# Side-chain changes in a minibinder against a ubiquitin fusion degradation protein

The target was a ubiquitin fusion degradation protein from Cryptophyceae.

Target sequence: MKRLEFTLKTYPLSFIGKSFLENGDKIVLPQSILNYLNQNDDLNPIIFEILNLDNNKKCHCGVYEFTSDDGCAYIPYWMFKNLEINEGSPLCFIQKCLEKGYFLKIQPQQKEFFQISNPKAILELNLRKYTSLTKKNTISIEYNNNIYWLNIVEVKPGNAINIIDTDLNLEICDI

Starting binder sequence: MEEVEILYDSEGNEVRLTPVRMGPLEFSFKLLQPARDVDGEEVNRLSLVTPEEIEDPVLRRAARRALARLLREAAQ

All structures and binding outcomes described here were computed, and none was measured experimentally.

## 1. Lys30→Gly + Glu42→Ala

Computed binding went down when the starting binder received Lys30→Gly + Glu42→Ala. Lys30, on the third strand, had hydrogen-bonded to target Ser32, packed against Tyr36 and formed a salt bridge with Asp70; glycine only grazed Tyr36. Ala42 still met target Lys2, although salt bridging to target Lys96 elsewhere was lost. The missing lysine side chain was a plausible cause, and the starting design remained the template for further changes.

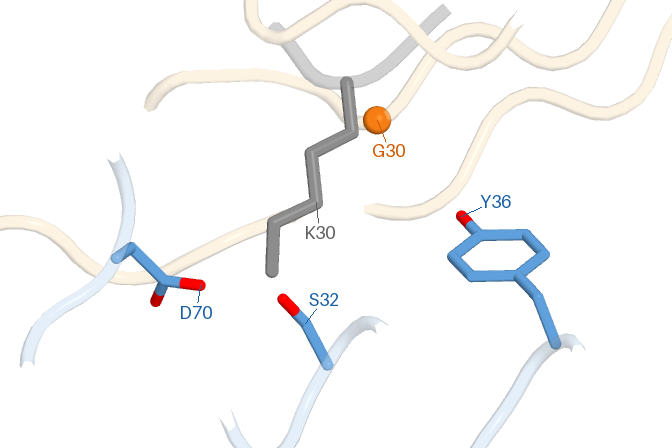
Binder Lys30→Gly near target Ser32, Tyr36 and Asp70, with the old side chain gray, the new one orange and target residues blue. The close-ups each come from a single predicted structure, whose polar contacts are dashed; the discussion ignores those that don't recur across predictions.

## 2. Asp37→Glu + Val38→Thr

Asp37→Glu + Val38→Thr scored far below the template and was discarded. Binder Asp37 had paired with target Arg3 and Lys96 and touched Ile94, while Val38, in the adjoining loop, rested on target Leu51. Both changes were chemically modest, but the candidate could not be placed reliably on the target, so no new contacts were available to explain the drop.

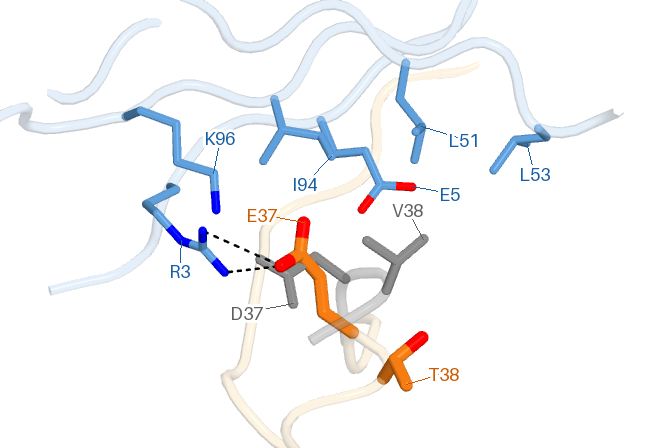
Binder Asp37→Glu + Val38→Thr with target Arg3, Glu5, Leu51, Leu53, Ile94 and Lys96.

## 3. Leu32→Tyr + Leu70→Val

Leu32→Tyr + Leu70→Val was predicted to be advantageous and became the template. On the binder's third strand, Leu32 had packed against target Tyr36 alone, whereas the larger tyrosine also reached Leu4. Binder position 70, in the helix, made no lasting contact as either residue. The ring's wider reach was therefore the likelier source of the gain, which came despite lost contacts with target Ile94 and Lys96.

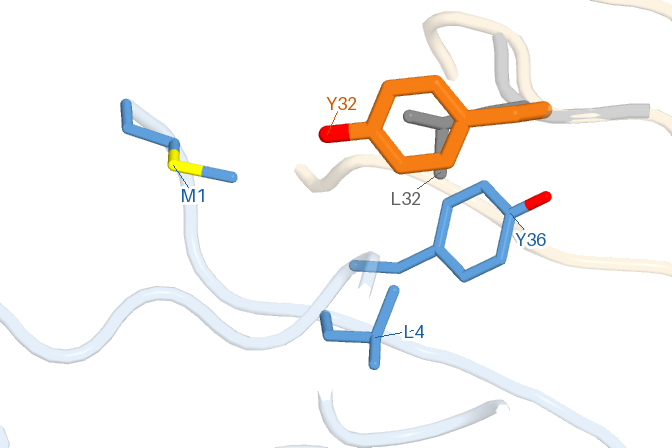
Binder Leu32→Tyr beside target Met1, Leu4 and Tyr36.

## 4. Lys30→Phe

With Lys30→Phe, computed binding went up, and the change was carried forward. Phenylalanine gave up lysine's hydrogen bond to target Ser32 and salt bridge to Asp70, but packed against both residues and Tyr36. A broad, rigid ring apparently suited this surface better than a flexible charged chain, whose exposed polar contacts must compete with water.

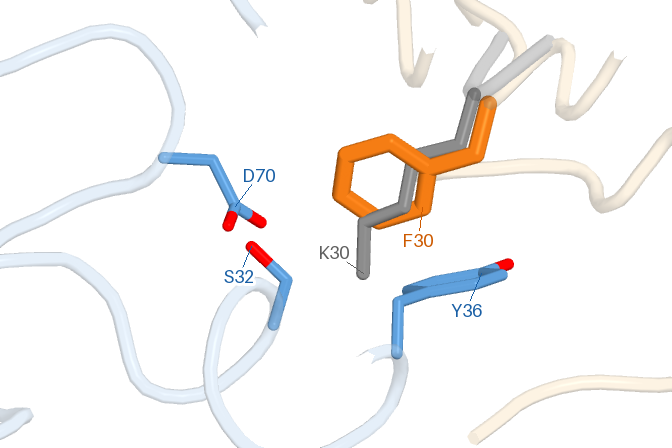
Binder Lys30→Phe among target Ser32, Tyr36 and Asp70.

## 5. Leu46→His + Leu48→Asn

The candidate bearing Leu46→His + Leu48→Asn scored far below the template and was dropped. His46, on the binder's fourth strand, kept the backbone hydrogen bond to target Glu5 and the packing on Tyr36, adding contact with Ile33 and a hydrogen bond to Ser32. Asn48 lost leucine's contact with target Asp70. Replacing two hydrophobic side chains with polar ones may have cost more than the new contacts returned.

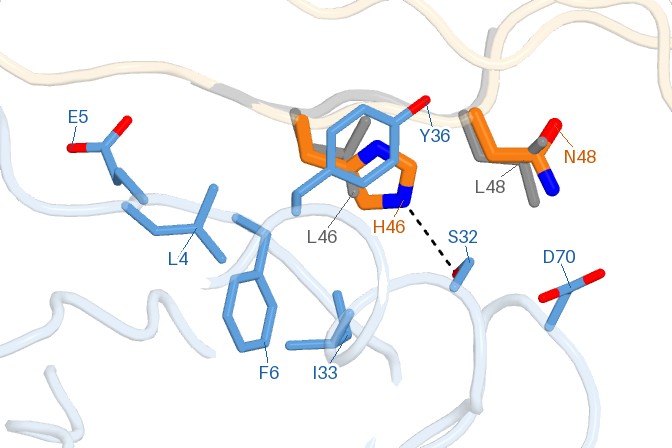
Binder Leu46→His + Leu48→Asn with target Leu4, Glu5, Phe6, Ser32, Ile33, Tyr36 and Asp70.

## 6. Ala68→Asp

Ala68→Asp left computed binding essentially unchanged and was not retained. Neither residue at this position in the binder's helix made steady contact with the target, so the added charge probably had little to act on.

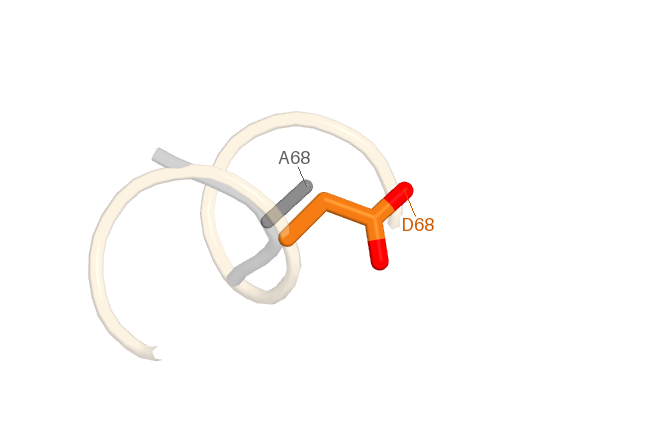
Binder Ala68→Asp, with no target residue near enough to be drawn.

## 7. Phe30→Val + Asn44→Tyr

Phe30→Val + Asn44→Tyr was predicted to be damaging, and the template stood. Where phenylalanine had covered target Ser32, Tyr36 and Asp70, the short valine only brushed Tyr36. Tyr44, on the fourth strand, preserved asparagine's packing on target Lys2 and backbone hydrogen bonds with Arg3 and Glu5. Binder Leu46 gained contacts with target Leu4 and Ile33, but these apparently did not make up for the missing ring.

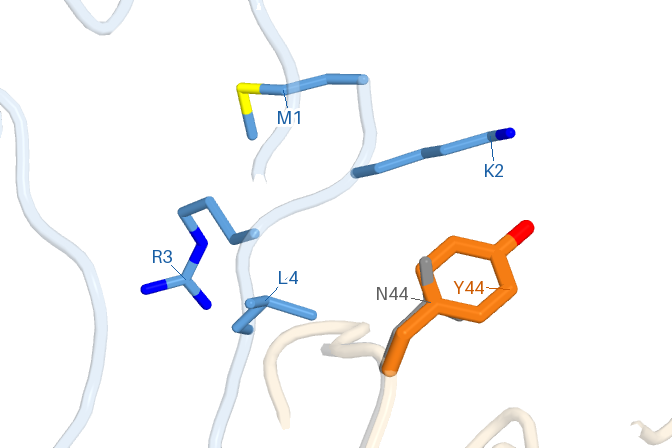
Binder Asn44→Tyr beside target Met1, Lys2, Arg3 and Leu4.

## 8. Arg16→Thr

The change Arg16→Thr scored about level with the template and was set aside. Arginine, on the binder's second strand, had no persistent partner on the target, and threonine made only glancing contact with target Tyr36, consistent with a peripheral position.

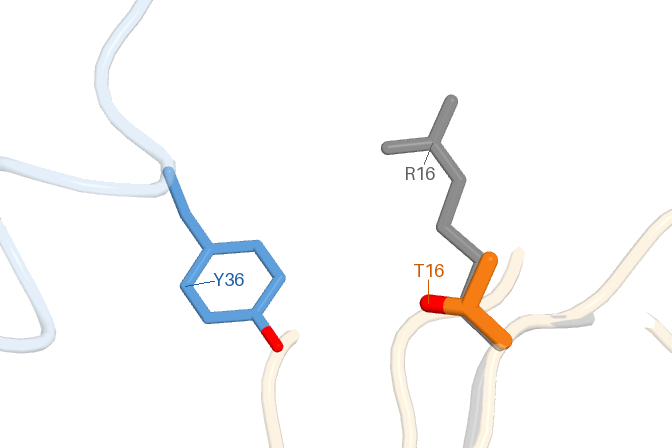
Binder Arg16→Thr near target Tyr36.

## 9. Asn44→Tyr

Alone, Asn44→Tyr was predicted to be tolerated, without improving on the template, which was kept. Packing on target Lys2 and the hydrogen bonds with Arg3 and Glu5 again survived. Such strand pairing uses backbone atoms, which probably explains why a very different side chain could serve. The result also pointed to Phe30→Val as the harmful change in candidate 7.

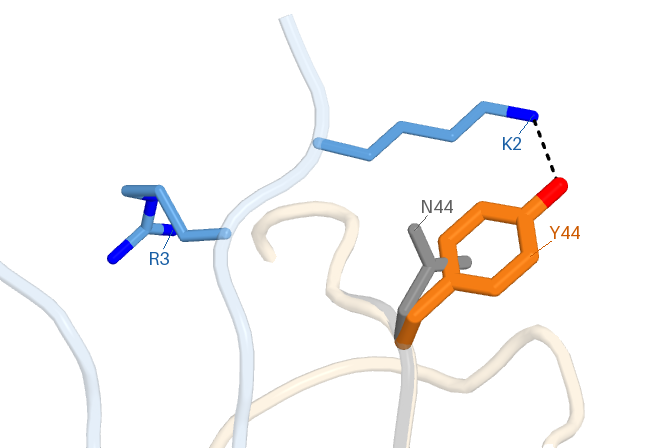
Binder Asn44→Tyr against target Lys2 and Arg3.

## 10. Val38→Pro + Leu48→Glu

Computed binding went down with Val38→Pro + Leu48→Glu, and neither change was kept. Pro38 held valine's contact with target Leu51 and added Ile94. Glu48, however, only skimmed target Asp70 and Gly71, and binder Phe30 also lost contact with Asp70. An acid may be poorly suited to replace leucine beside an aspartate, although proline's constraint on the loop could also have contributed.

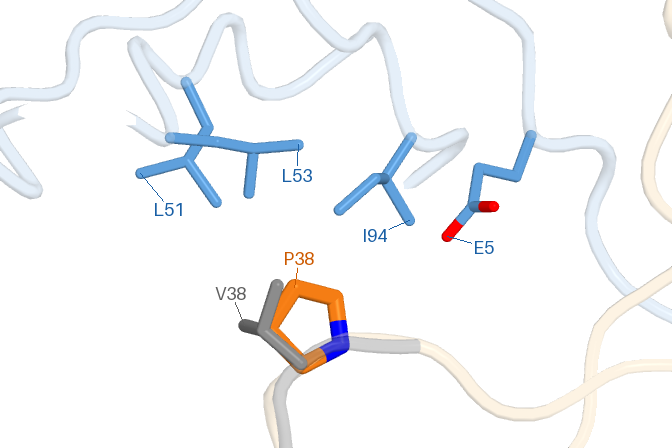
Binder Val38→Pro with target Glu5, Leu51, Leu53 and Ile94.

## 11. Met22→Arg + Phe30→Tyr

Met22→Arg + Phe30→Tyr scored above the template and replaced it. Tyr30 still packed on target Ser32 and Asp70 and, though it no longer packed on Tyr36, gained a hydrogen bond to Asp70, for which its hydroxyl is well suited. On the second strand, Met22 had made no steady contact, while arginine lightly touched the same aspartate. Either the hydrogen bond or the nearby positive charge could have helped.

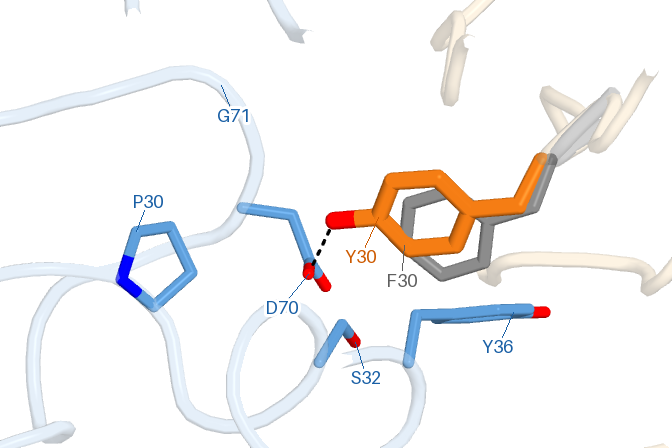
Binder Phe30→Tyr with target Pro30, Ser32, Tyr36, Asp70 and Gly71.

## 12. Tyr30→Phe + Arg45→Ala

For Tyr30→Phe + Arg45→Ala, computed binding went down, so the template was retained. Phenylalanine recovered packing on target Tyr36 but could not hydrogen-bond to Asp70. On the fourth strand, alanine lost the salt bridge from Arg45 to target Glu5. Two polar interactions with target acids vanished together, and their separate costs could not be resolved.

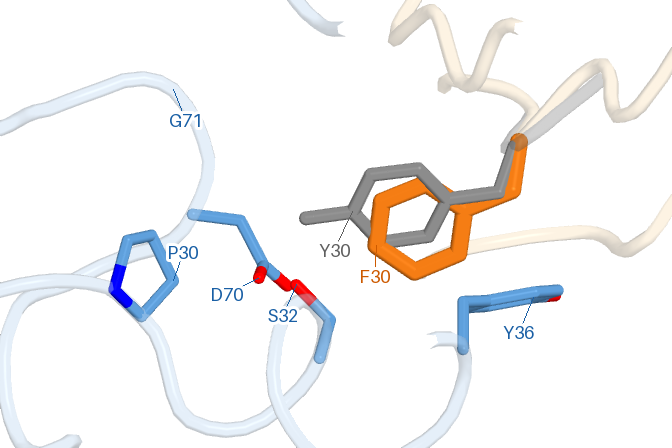
Binder Tyr30→Phe with target Pro30, Ser32, Tyr36, Asp70 and Gly71.

## 13. Tyr30→Gln + Glu42→Trp

Tyr30→Gln + Glu42→Trp was predicted to be severely damaging and was rejected. Glutamine hydrogen-bonded to target Ser32 and Asp70 but lacked tyrosine's packing on them, suggesting, as Lys30→Phe had, that polar bonds were no substitute for a ring. Trp42 contacted target Lys2 as glutamate had, but removed a negative charge beside that lysine and may have shared responsibility.

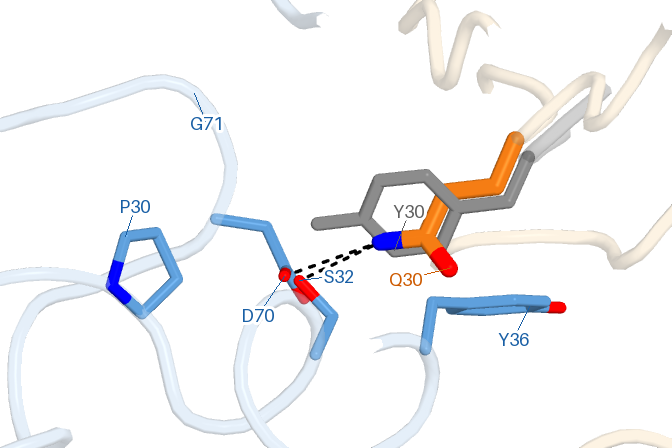
Binder Tyr30→Gln with target Pro30, Ser32, Tyr36, Asp70 and Gly71.

## 14. Val38→Ile

Val38→Ile made no appreciable difference to computed binding and was not adopted. Both branched hydrophobic residues packed against target Leu51 from the binder's loop, and the extra carbon found no new partner.

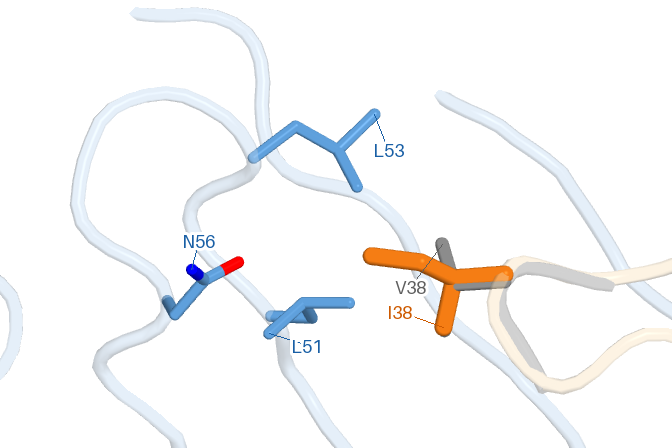
Binder Val38→Ile near target Leu51, Leu53 and Asn56.

## 15. Tyr32→Leu + Glu41→Pro

Computed binding went down sharply with Tyr32→Leu + Glu41→Pro, leaving the template in place. Leucine kept contact with target Tyr36 but no longer reached Leu4. Proline removed the salt bridge from binder Glu41 to target Arg3, and binder Asp37 and Val43 also lost Arg3, while Val38 left target Leu51. Proline fits poorly in most strands and may have displaced this region, compounding the loss of the ring.

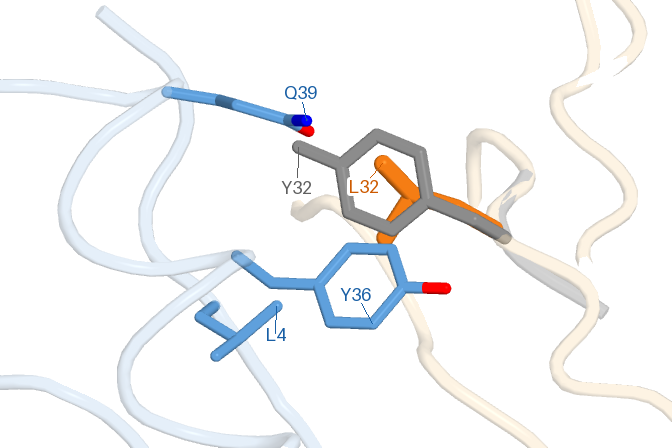
Binder Tyr32→Leu with target Leu4, Tyr36 and Gln39.

## 16. Tyr32→Val + Asp37→Glu

Tyr32→Val + Asp37→Glu scored far below the template and was not carried forward. Valine touched target Tyr36 but fell short of Leu4. Glu37, despite retaining the charge, lost aspartate's salt bridge to target Arg3, and binder Val38 again left Leu51. A new salt bridge from binder Asp39 to target Lys96 did not compensate. Asp37→Glu had also featured in candidate 2, hinting that length mattered here, though it was never tested alone.

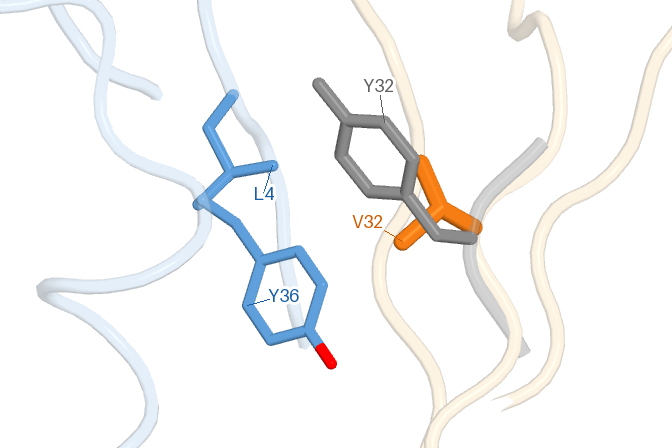
Binder Tyr32→Val beside target Leu4 and Tyr36.

## What the predictions favored

The best design was candidate 11, which carried Met22→Arg + Lys30→Tyr + Leu32→Tyr + Leu70→Val. Its computed binding was far above that of the starting design, and its interface was modelled with confidence.

Final binder sequence: MEEVEILYDSEGNEVRLTPVRRGPLEFSFYLYQPARDVDGEEVNRLSLVTPEEIEDPVLRRAARRALARVLREAAQ

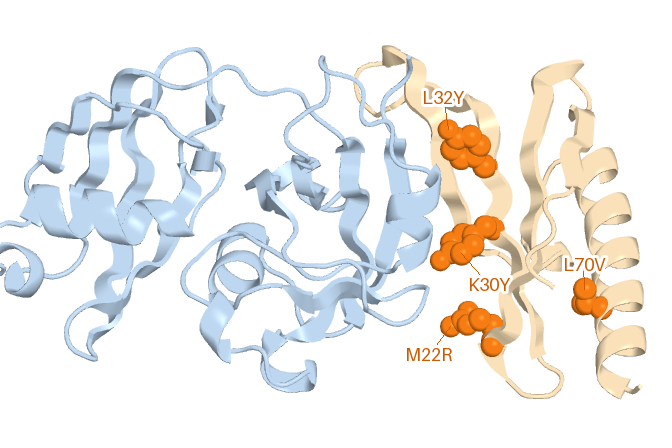
The final complex, with the target pale blue, the binder pale orange and side chains that differ from the start shown as orange spheres.

The predictions favored a binder strand paired through the backbone of positions 44 and 46 with target Arg3 and Glu5, supported by two aromatic side chains. Binder position 30 called for a ring over target Ser32 and Asp70, with the best design using a tyrosine that also hydrogen-bonded to the aspartate. At binder position 32, tyrosine spanned target Leu4 and Tyr36.

Around these, the favored design kept leucines at 46 and 48 against target Tyr36 and Asp70, and valine at 38 against target Leu51, where isoleucine served equally. Its charges complemented the target's: Asp37 and Glu41 faced target Arg3, and Arg45 faced target Glu5. Binder positions 16, 44 and 68 accepted the substitutions tried.

The predictions argued against small or flexible residues at binder position 30, smaller aliphatic residues at 32, polar replacements for the two leucines, glutamate at 37 and proline at 41. Most of these cautions came from paired changes, so they were less secure than the predicted benefit of a ring at position 30.